# Substitutions in a nanobody against a DUF433 protein

The target is a DUF433 domain-containing protein from Cyanophyceae.

Target sequence: MALASNGQTAIIRTERGLTIADTRITLYDVMDYLKAQYPPKFIRDAFNFTDAQIHAALSYIETHRTEVESEYQEV

Starting nanobody, numbered sequentially along the chain: EVQLVESGGGVVQPGRSLRLSCAASGFTISSSSMHWVRQAPGKGLEWIGNINKGGSTEYNPSLKSLVTISRDDSTNTLYLQMNSLRAEDTAIYYCARVYMISGRSRVNGYTGSWGKGTLVTVSS

Modelled complex:
């Protein structure tokens, strides 16, 4: 499990909002696909993520659901 | 226009094998990651596996011994081979194209195309 070792640095805040580190992809981009009920492996491939990156994104969303949902609705 | 058409579904007896096809048009299937997913009655989507652009496959661990994904680039067709079918394998089976997107694309929230599905019923 690579997630726990870098959870805090895997998701960062940029001027575009909550962002997967080392990418231009935001959690709101990921939310679009989660709301469309795409499986995580599908989302991983759509954004060319590693398994660690998709897991970190999903974990952050689940543990910070209210914050992420609120920001998602504003973008 | 991108289209995906699944076929090969039907009623089969438990223990039998079945091969599903997904005919693609409007793009070359080797240019994208291609996935199979299924949805049993009253349940959510279950990921079966994928074949990436380089031809490597990855499978849902719970199905790995029962399924094989392949593609034929000359006919632009994706396949799902299923063996030792059981009643719990009854579902609508979908193929899906995944291609990379960049940046925010809420207006274009499209990551690929889905087929309409093919029904597999495993019944004695």
């Amino acid at each position: 499990m690579a997630l726990a070792s870098n959870g805090q640095t895997a998701i960062i805040r940029t001027e575009r909002g909550l962002t997967i580190a080392d990418t231009r992809i935001t959690l709101y981009d990921v939310m679009d696909y989660l709301k469309a009920q795409y499986p995580p492996k599908f989302i991983r491939d759509a954004f060319n993520f590693t398994d660690a990156q998709i897991h970190a994104a999903l974990s952050y969303i689940e543990t910070h659901r209210t914050e992420v949902e609120s920001e998602y609705q504003e973008v | 226009e991108v289209q995906l058409v699944e076929s090969g579904g039907g009623v089969v007896q438990p223990g039998r094998s079945l091969r599903l096809s997904c005919a693609a048009s409007g793009f070359t299937i080797s240019s994208s990651s291609m996935h199979w997913v299924r949805q049993a009655p009253g349940k959510g989507l279950e990921w079966i596996g994928n074949i990436n652009k380089g031809g490597s496959t990855e499978y849902n661990p719970s199905l790995k011994s029962l399924v094989t994904i392949s593609r034929d680039d000359s006919t632009n067709t994706l396949y799902l081979q299923m063996n030792s079918l059981r009643a719990e394998d009854t579902a609508i089976y979908y193929c899906a194209r995944v291609y990379m997107i960049s940046g925010r694309s809420r207006v274009n929230g499209y990551t690929g195309s889905w087929g309409k599905g093919t029904l597999v019923t495993v019944s004695s």

All structures and binding outcomes here are computational predictions, and none has been measured.

## Round 1: H35W and Y99K

With H35W and Y99K, predicted binding is weaker than for the starting nanobody. H35, in CDR1, lies against target K41, F42 and D45 and hydrogen-bonds to D45, while Y99, in CDR3, only grazes target A46. The variant cannot be placed reliably on the target, perhaps because tryptophan disrupts the close polar fit of histidine. The starting sequence remains the working design.

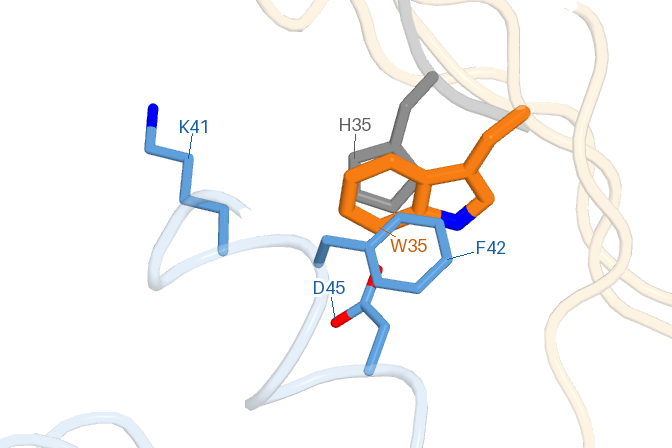
H35W beside target K41, F42 and D45, with the old side chain gray, the new one orange and target residues blue. Here and below, any dashes link polar atoms that lie close in one sampled model; the text follows the consensus of the predictions, so the two can differ.

## Round 2: G109P and T111F

The CDR3 substitutions G109P and T111F leave predicted binding about the same. Proline makes little contact, while position 111 trades packing against target Y33 and A46 for Y38 and F42, adding a backbone hydrogen bond to Y38. Binder W114, however, loses its own hydrogen bond to that tyrosine. Gains and losses may cancel, and neither substitution is kept.

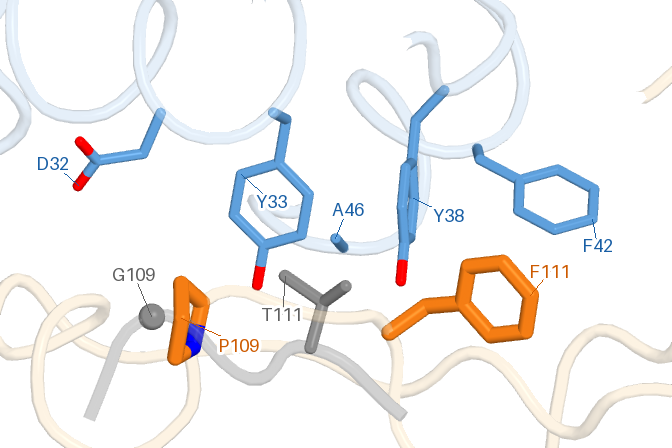
T111F and G109P with target D32, Y33, Y38, F42 and A46.

## Round 3: V98Y and S105R

Combining V98Y and S105R in CDR3 is expected to hurt. V98 nestles against F42, D45 and A46 on a target helix, whereas S105 only brushes target D29 and D32. No dependable bound structure emerges. Tyrosine may be too large for the valine site, although the arginine could also contribute. Both are discarded.

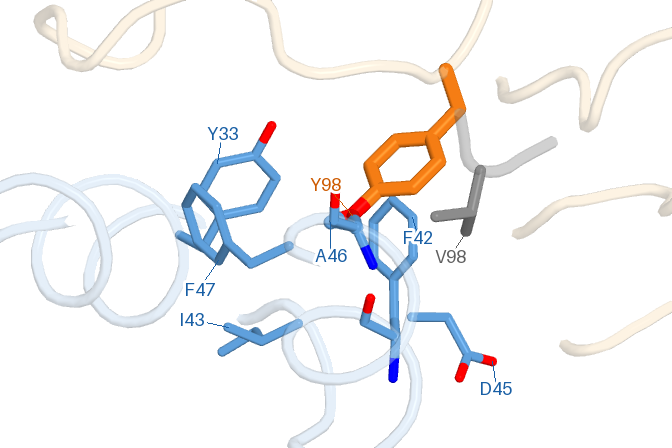
V98Y among target Y33, F42, D45, A46 and F47.

## Round 4: Y99E and I101A

Predicted binding is much stronger with Y99E and I101A, both in CDR3. A101 retains isoleucine's packing against target Y33 and F47 and its backbone-to-backbone hydrogen bond with A46, and now packs against A46 too. E99 hardly touches the target, like the tyrosine before it, and binder R106 gains a hydrogen bond to the backbone of target V75.

The smaller alanine may let the loop settle closer, but these modest changes do not fully explain so large a gain. Both substitutions enter the working design.

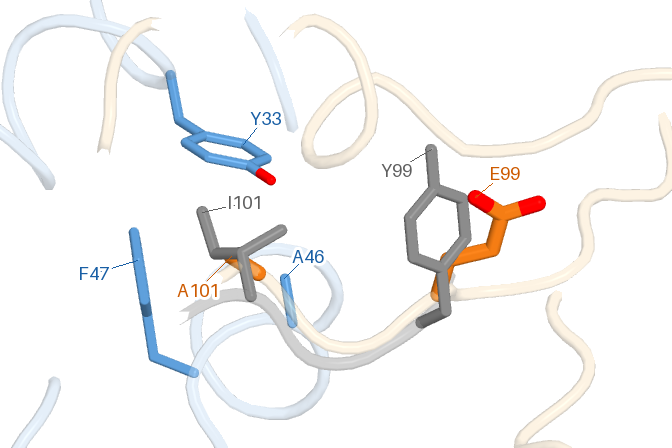
I101A and Y99E with target Y33, A46 and F47.

## Round 5: V98W and G103W

The predicted effect of V98W with G103W is strongly negative, and the pair is dropped. No reliable complex is obtained. Tryptophan may overfill the space V98 occupies against target F42, D45 and A46. Replacing G103, which skims target I25 and D29, could also restrict how CDR3 bends.

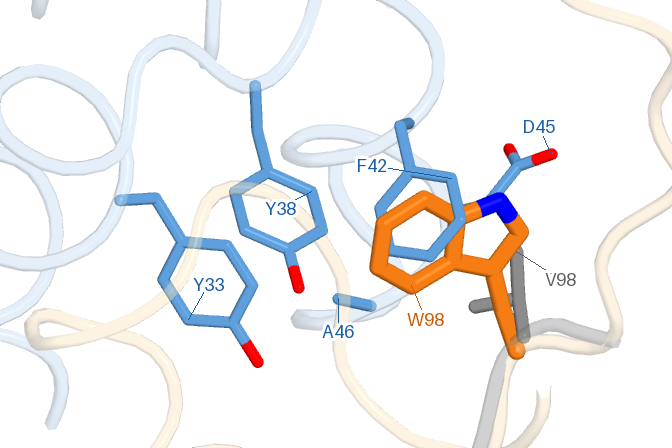
V98W, overlaid on the earlier pose, near target Y33, Y38, F42, D45 and A46.

## Round 6: H35E and R97D

H35E and R97D are expected to hurt greatly and are not retained. The variant has no convincing binding position. Glutamate would put a negative charge where histidine hydrogen-bonds to target D45, so repulsion is plausible. R97 scarcely contacts target F42, but reversing its charge might disturb the base of CDR3.

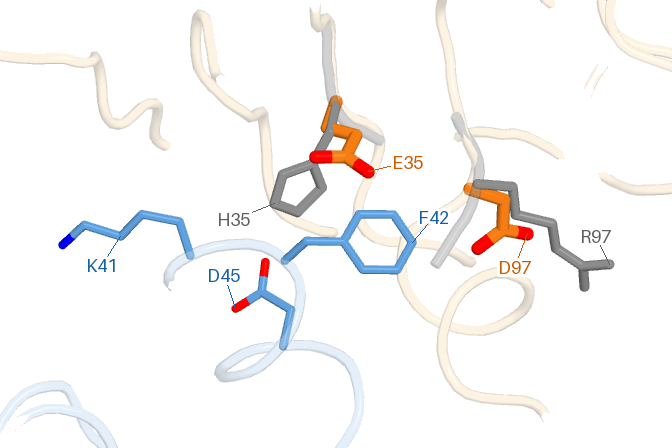
H35E and R97D, overlaid on the earlier pose, with target K41, F42 and D45.

## Round 7: S33D and S105Y

S33D and S105Y make predicted binding much weaker. In CDR1, S33 hydrogen-bonds to target D45, which an aspartate would probably repel. Tyrosine adds bulk where S105 lightly touches target D32. Without a trustworthy model of the complex, either explanation remains open, and the working design stays unchanged.

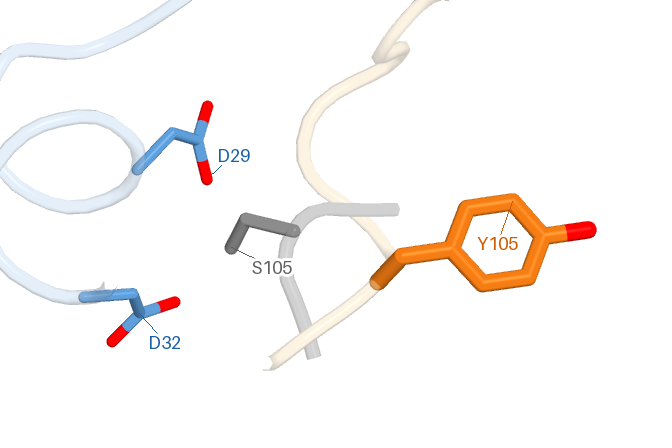
S105Y near target D29 and D32.

## Round 8: H35L and A101T

Together, H35L and A101T have a strongly negative predicted effect and are rejected. The bound arrangement is uncertain, but leucine cannot reproduce the H35 hydrogen bond to target D45. Threonine also brings a branched, polar side chain to the alanine site beside target Y33, A46 and F47. Either change could account for the loss.

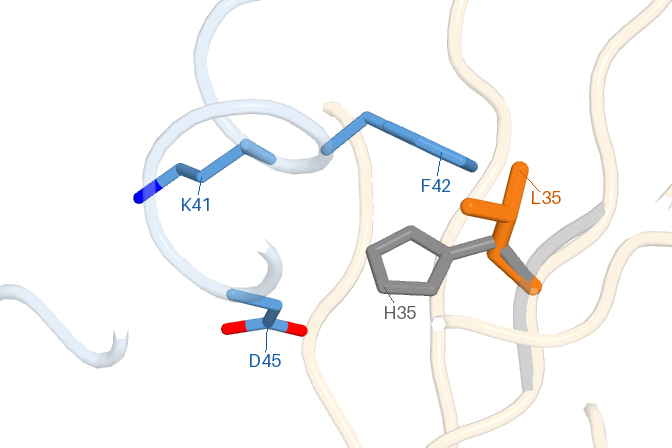
H35L, overlaid on the earlier pose, beside target K41, F42 and D45.

## Round 9: E58L and V98L

Predicted binding is far weaker after E58L and V98L, so neither is kept. E58, in CDR2, forms salt bridges with target K41 and R44 that leucine cannot make. At position 98, leucine may fit target F42, D45 and A46 less well than the shorter valine. The variant yields no reliable structure to check these ideas against.

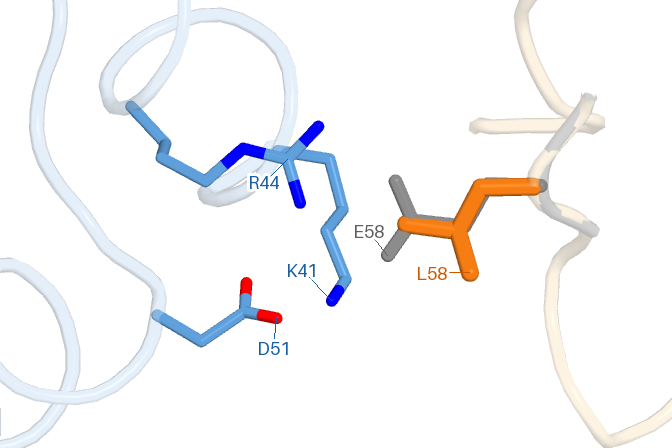
E58L, overlaid on the earlier pose, with target K41, R44 and D51.

## Round 10: S102I and R106Y

The CDR3 pair S102I and R106Y is expected to hurt considerably. Position 106 loses its hydrogen bond to the backbone of target V75 and merely brushes Y33, while position 102 loses a faint contact with target I25. Binder Y110 also stops packing against target Y33. A new salt bridge from binder R104 to target D32 apparently cannot compensate, and the pair is set aside.

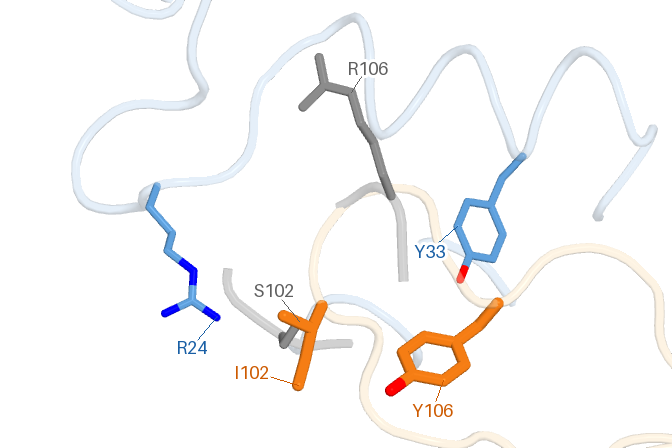
R106Y and S102I near target R24 and Y33, with the old binder overlaid on the new pose.

## Round 11: S33I and T111N

S33I and T111N are expected to help. I33 still packs against target D45 but gives up serine's hydrogen bond, and binder N50, in CDR2, now bonds to that aspartate instead. N111 hydrogen-bonds to target Y33, which threonine only grazes, although binder Y110 loses its packing there. The new polar contacts may outweigh the losses, and both substitutions join the working design.

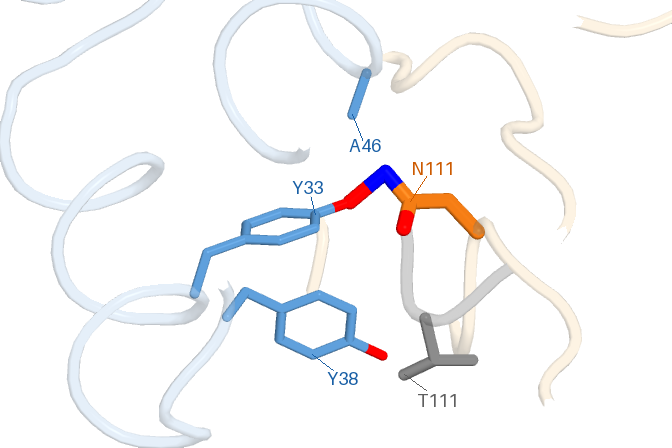
T111N with target Y33, Y38 and A46.

## Round 12: I33N and Y110L

The predicted effect of I33N with Y110L is roughly neutral. N33 adds a hydrogen bond to target D45, but binder N50 loses its own, and binder H35 loses its packing there. L110 lies against target D32, Y33 and Y38, whereas tyrosine makes no consistent contact. The extra packing brings no clear net benefit, so the working design stands.

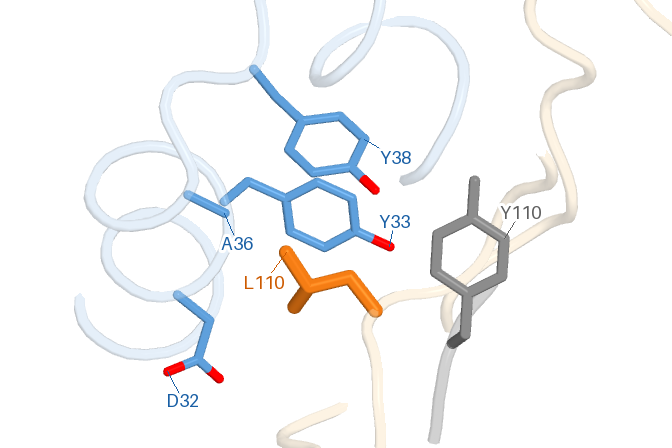
Y110L beside target D32, Y33, A36 and Y38.

## Round 13: E58D and M100K

With E58D and M100K, predicted binding is weaker. D58 keeps the salt bridge to target R44 but loses the one to K41, suggesting that reach matters as well as charge. Position 100, in CDR3, only skims target A46 with either side chain. Neither substitution is carried forward.

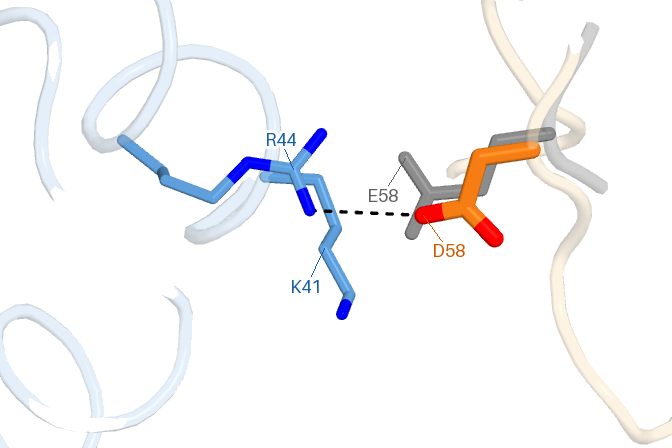
E58D with target K41 and R44.

## Round 14: N50V and R97N

N50V and R97N have a large negative predicted effect and are discarded. The variant cannot be positioned with confidence. Valine lacks the amide through which N50 hydrogen-bonds to target D45, a plausible cost. Yet R97, despite minimal contact with target F42, is also replaced in the unfavorable round 6 and may support the loop.

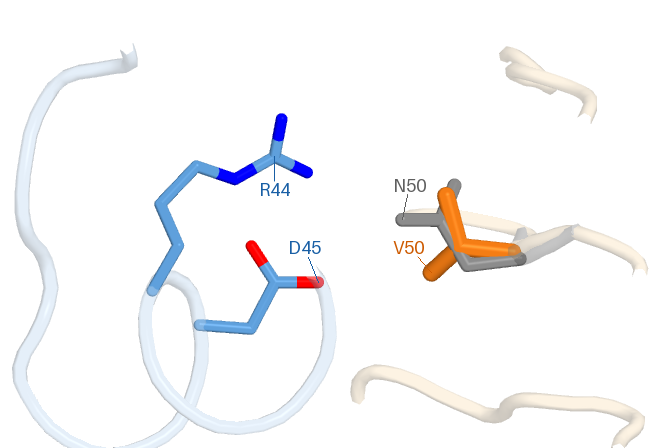
N50V, overlaid on the earlier pose, near target R44 and D45.

## Round 15: V98F and Y110L

Pairing V98F with Y110L makes predicted binding much weaker, and the working design is unchanged. No dependable complex results. Because Y110L is tolerated alongside I33N in round 12, suspicion falls on phenylalanine, whose ring may crowd target F42, D45 and A46.

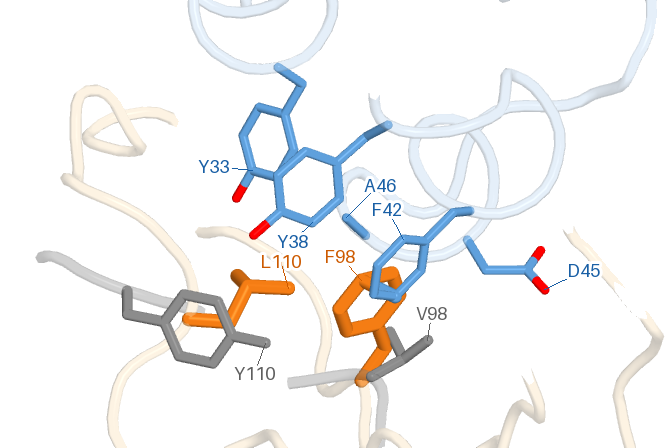
V98F and Y110L with target Y33, Y38, F42, D45 and A46.

## Round 16: S102R and N111F

Predicted binding is essentially unchanged by S102R and N111F. Neither serine nor arginine at position 102 contacts the target consistently. F111 exchanges a hydrogen bond to target Y33 for packing across D32, Y33, A36 and Y38. This surface seems to accept either polar or aromatic partners, and the pair is not adopted.

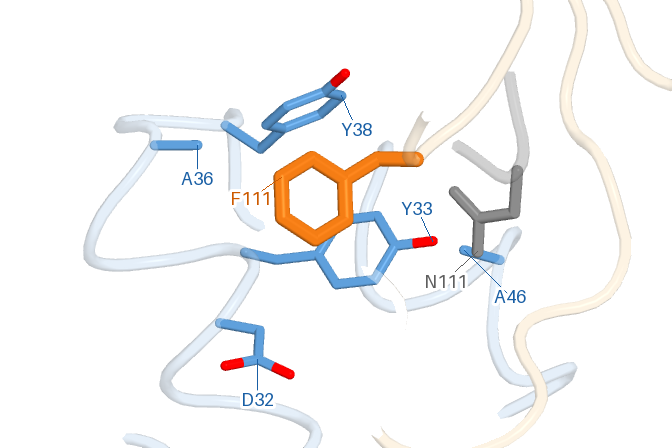
N111F among target D32, Y33, A36, Y38 and A46.

## Round 17: V98D and S102D

V98D and S102D are expected to hurt severely and are dropped. The variant's placement is unresolved, but D98 would put a charge against hydrophobic target F42 and beside acidic D45. That seems a likelier cause than the change at position 102, where serine has no lasting target contact.

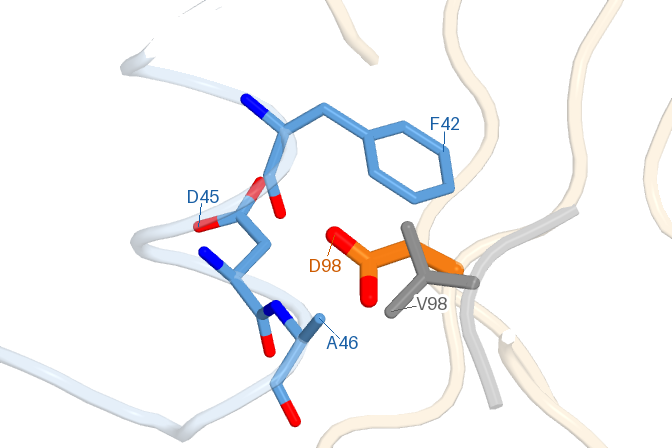
V98D, overlaid on the earlier pose, beside target F42, D45 and A46.

## Round 18: V98M and N111I

The predicted effect of V98M and N111I is strongly negative, so neither is retained. No credible bound structure is available. Methionine is hydrophobic but may be too long for the valine site on the target helix, and isoleucine cannot make the N111 side-chain hydrogen bond to target Y33.

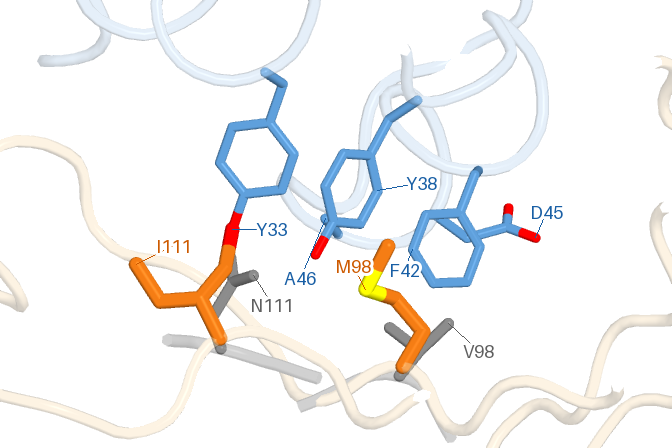
V98M and N111I with target Y33, Y38, F42, D45 and A46.

## Round 19: I33K and G112D

With I33K and G112D, predicted binding is stronger. K33 keeps the packing against target D45 and adds a salt bridge to it, despite lying near positively charged target R44. In CDR3, G112 only brushes target F42, whereas D112 packs against Y38 and F42 and hydrogen-bonds to Y38 in place of binder W114.

Binder R104 and S105 also gain contacts with target D32. Charge pairing and fuller packing may both contribute, and both substitutions enter the working design.

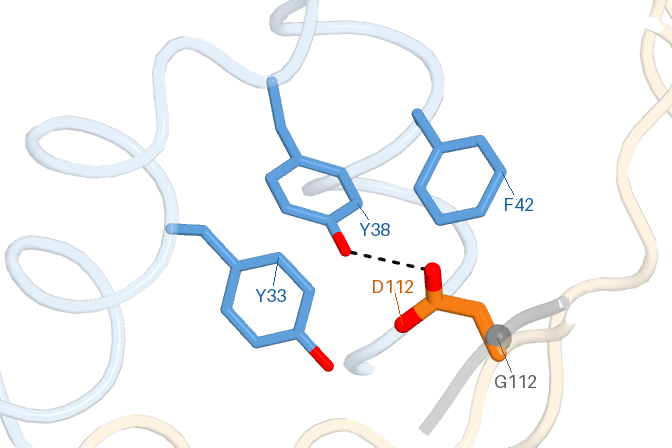
G112D beside target Y33, Y38 and F42.

## The final design

The best design overall comes from round 19 and carries S33K, Y99E, I101A, T111N and G112D relative to the start. Its predicted binding is much stronger than that of the starting nanobody, and its interface is modelled with confidence.

Final sequence: EVQLVESGGGVVQPGRSLRLSCAASGFTISSSKMHWVRQAPGKGLEWIGNINKGGSTEYNPSLKSLVTISRDDSTNTLYLQMNSLRAEDTAIYYCARVEMASGRSRVNGYNDSWGKGTLVTVSS

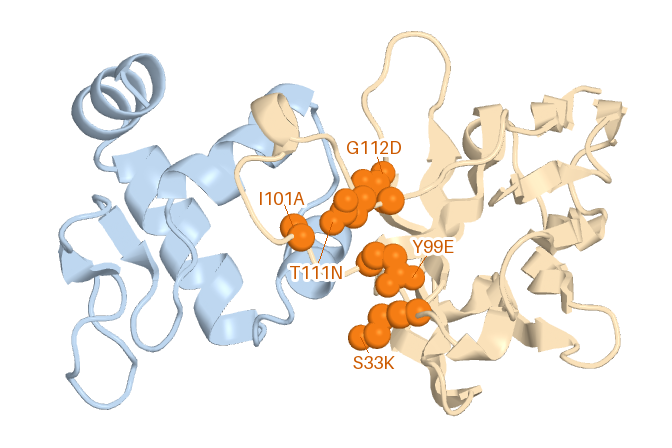
The whole final complex, with the target pale blue, the binder pale orange and side chains that differ from the start as orange spheres.

## What this target wants from a binder

The predictions favor surrounding target D45 with hydrogen-bond donors and positive charge, supplied by binder K33, H35 and N50. Target K41 and R44 are best matched by glutamate at binder position 58, which is long enough to reach both.

Against target F42, A46 and F47, the models favor compact hydrophobic residues: valine at binder position 98 and alanine at 101, whose backbone bonds to target A46. Binder D112 and W114 cover target Y38 and F42, while binder R104 and R106 pair with target D32. Binder positions 110 and 111 appear more permissive, though extra hydrophobic packing there brings no clear gain.

Because the substitutions come in pairs, these individual preferences are inferences. With that limit, the predictions argue against placing acids near target D45, replacing binder H35, R97 or R106, and shortening or neutralizing binder E58. Most consistently, they favor keeping binder V98, since every variant with a larger or charged side chain there has weaker predicted binding.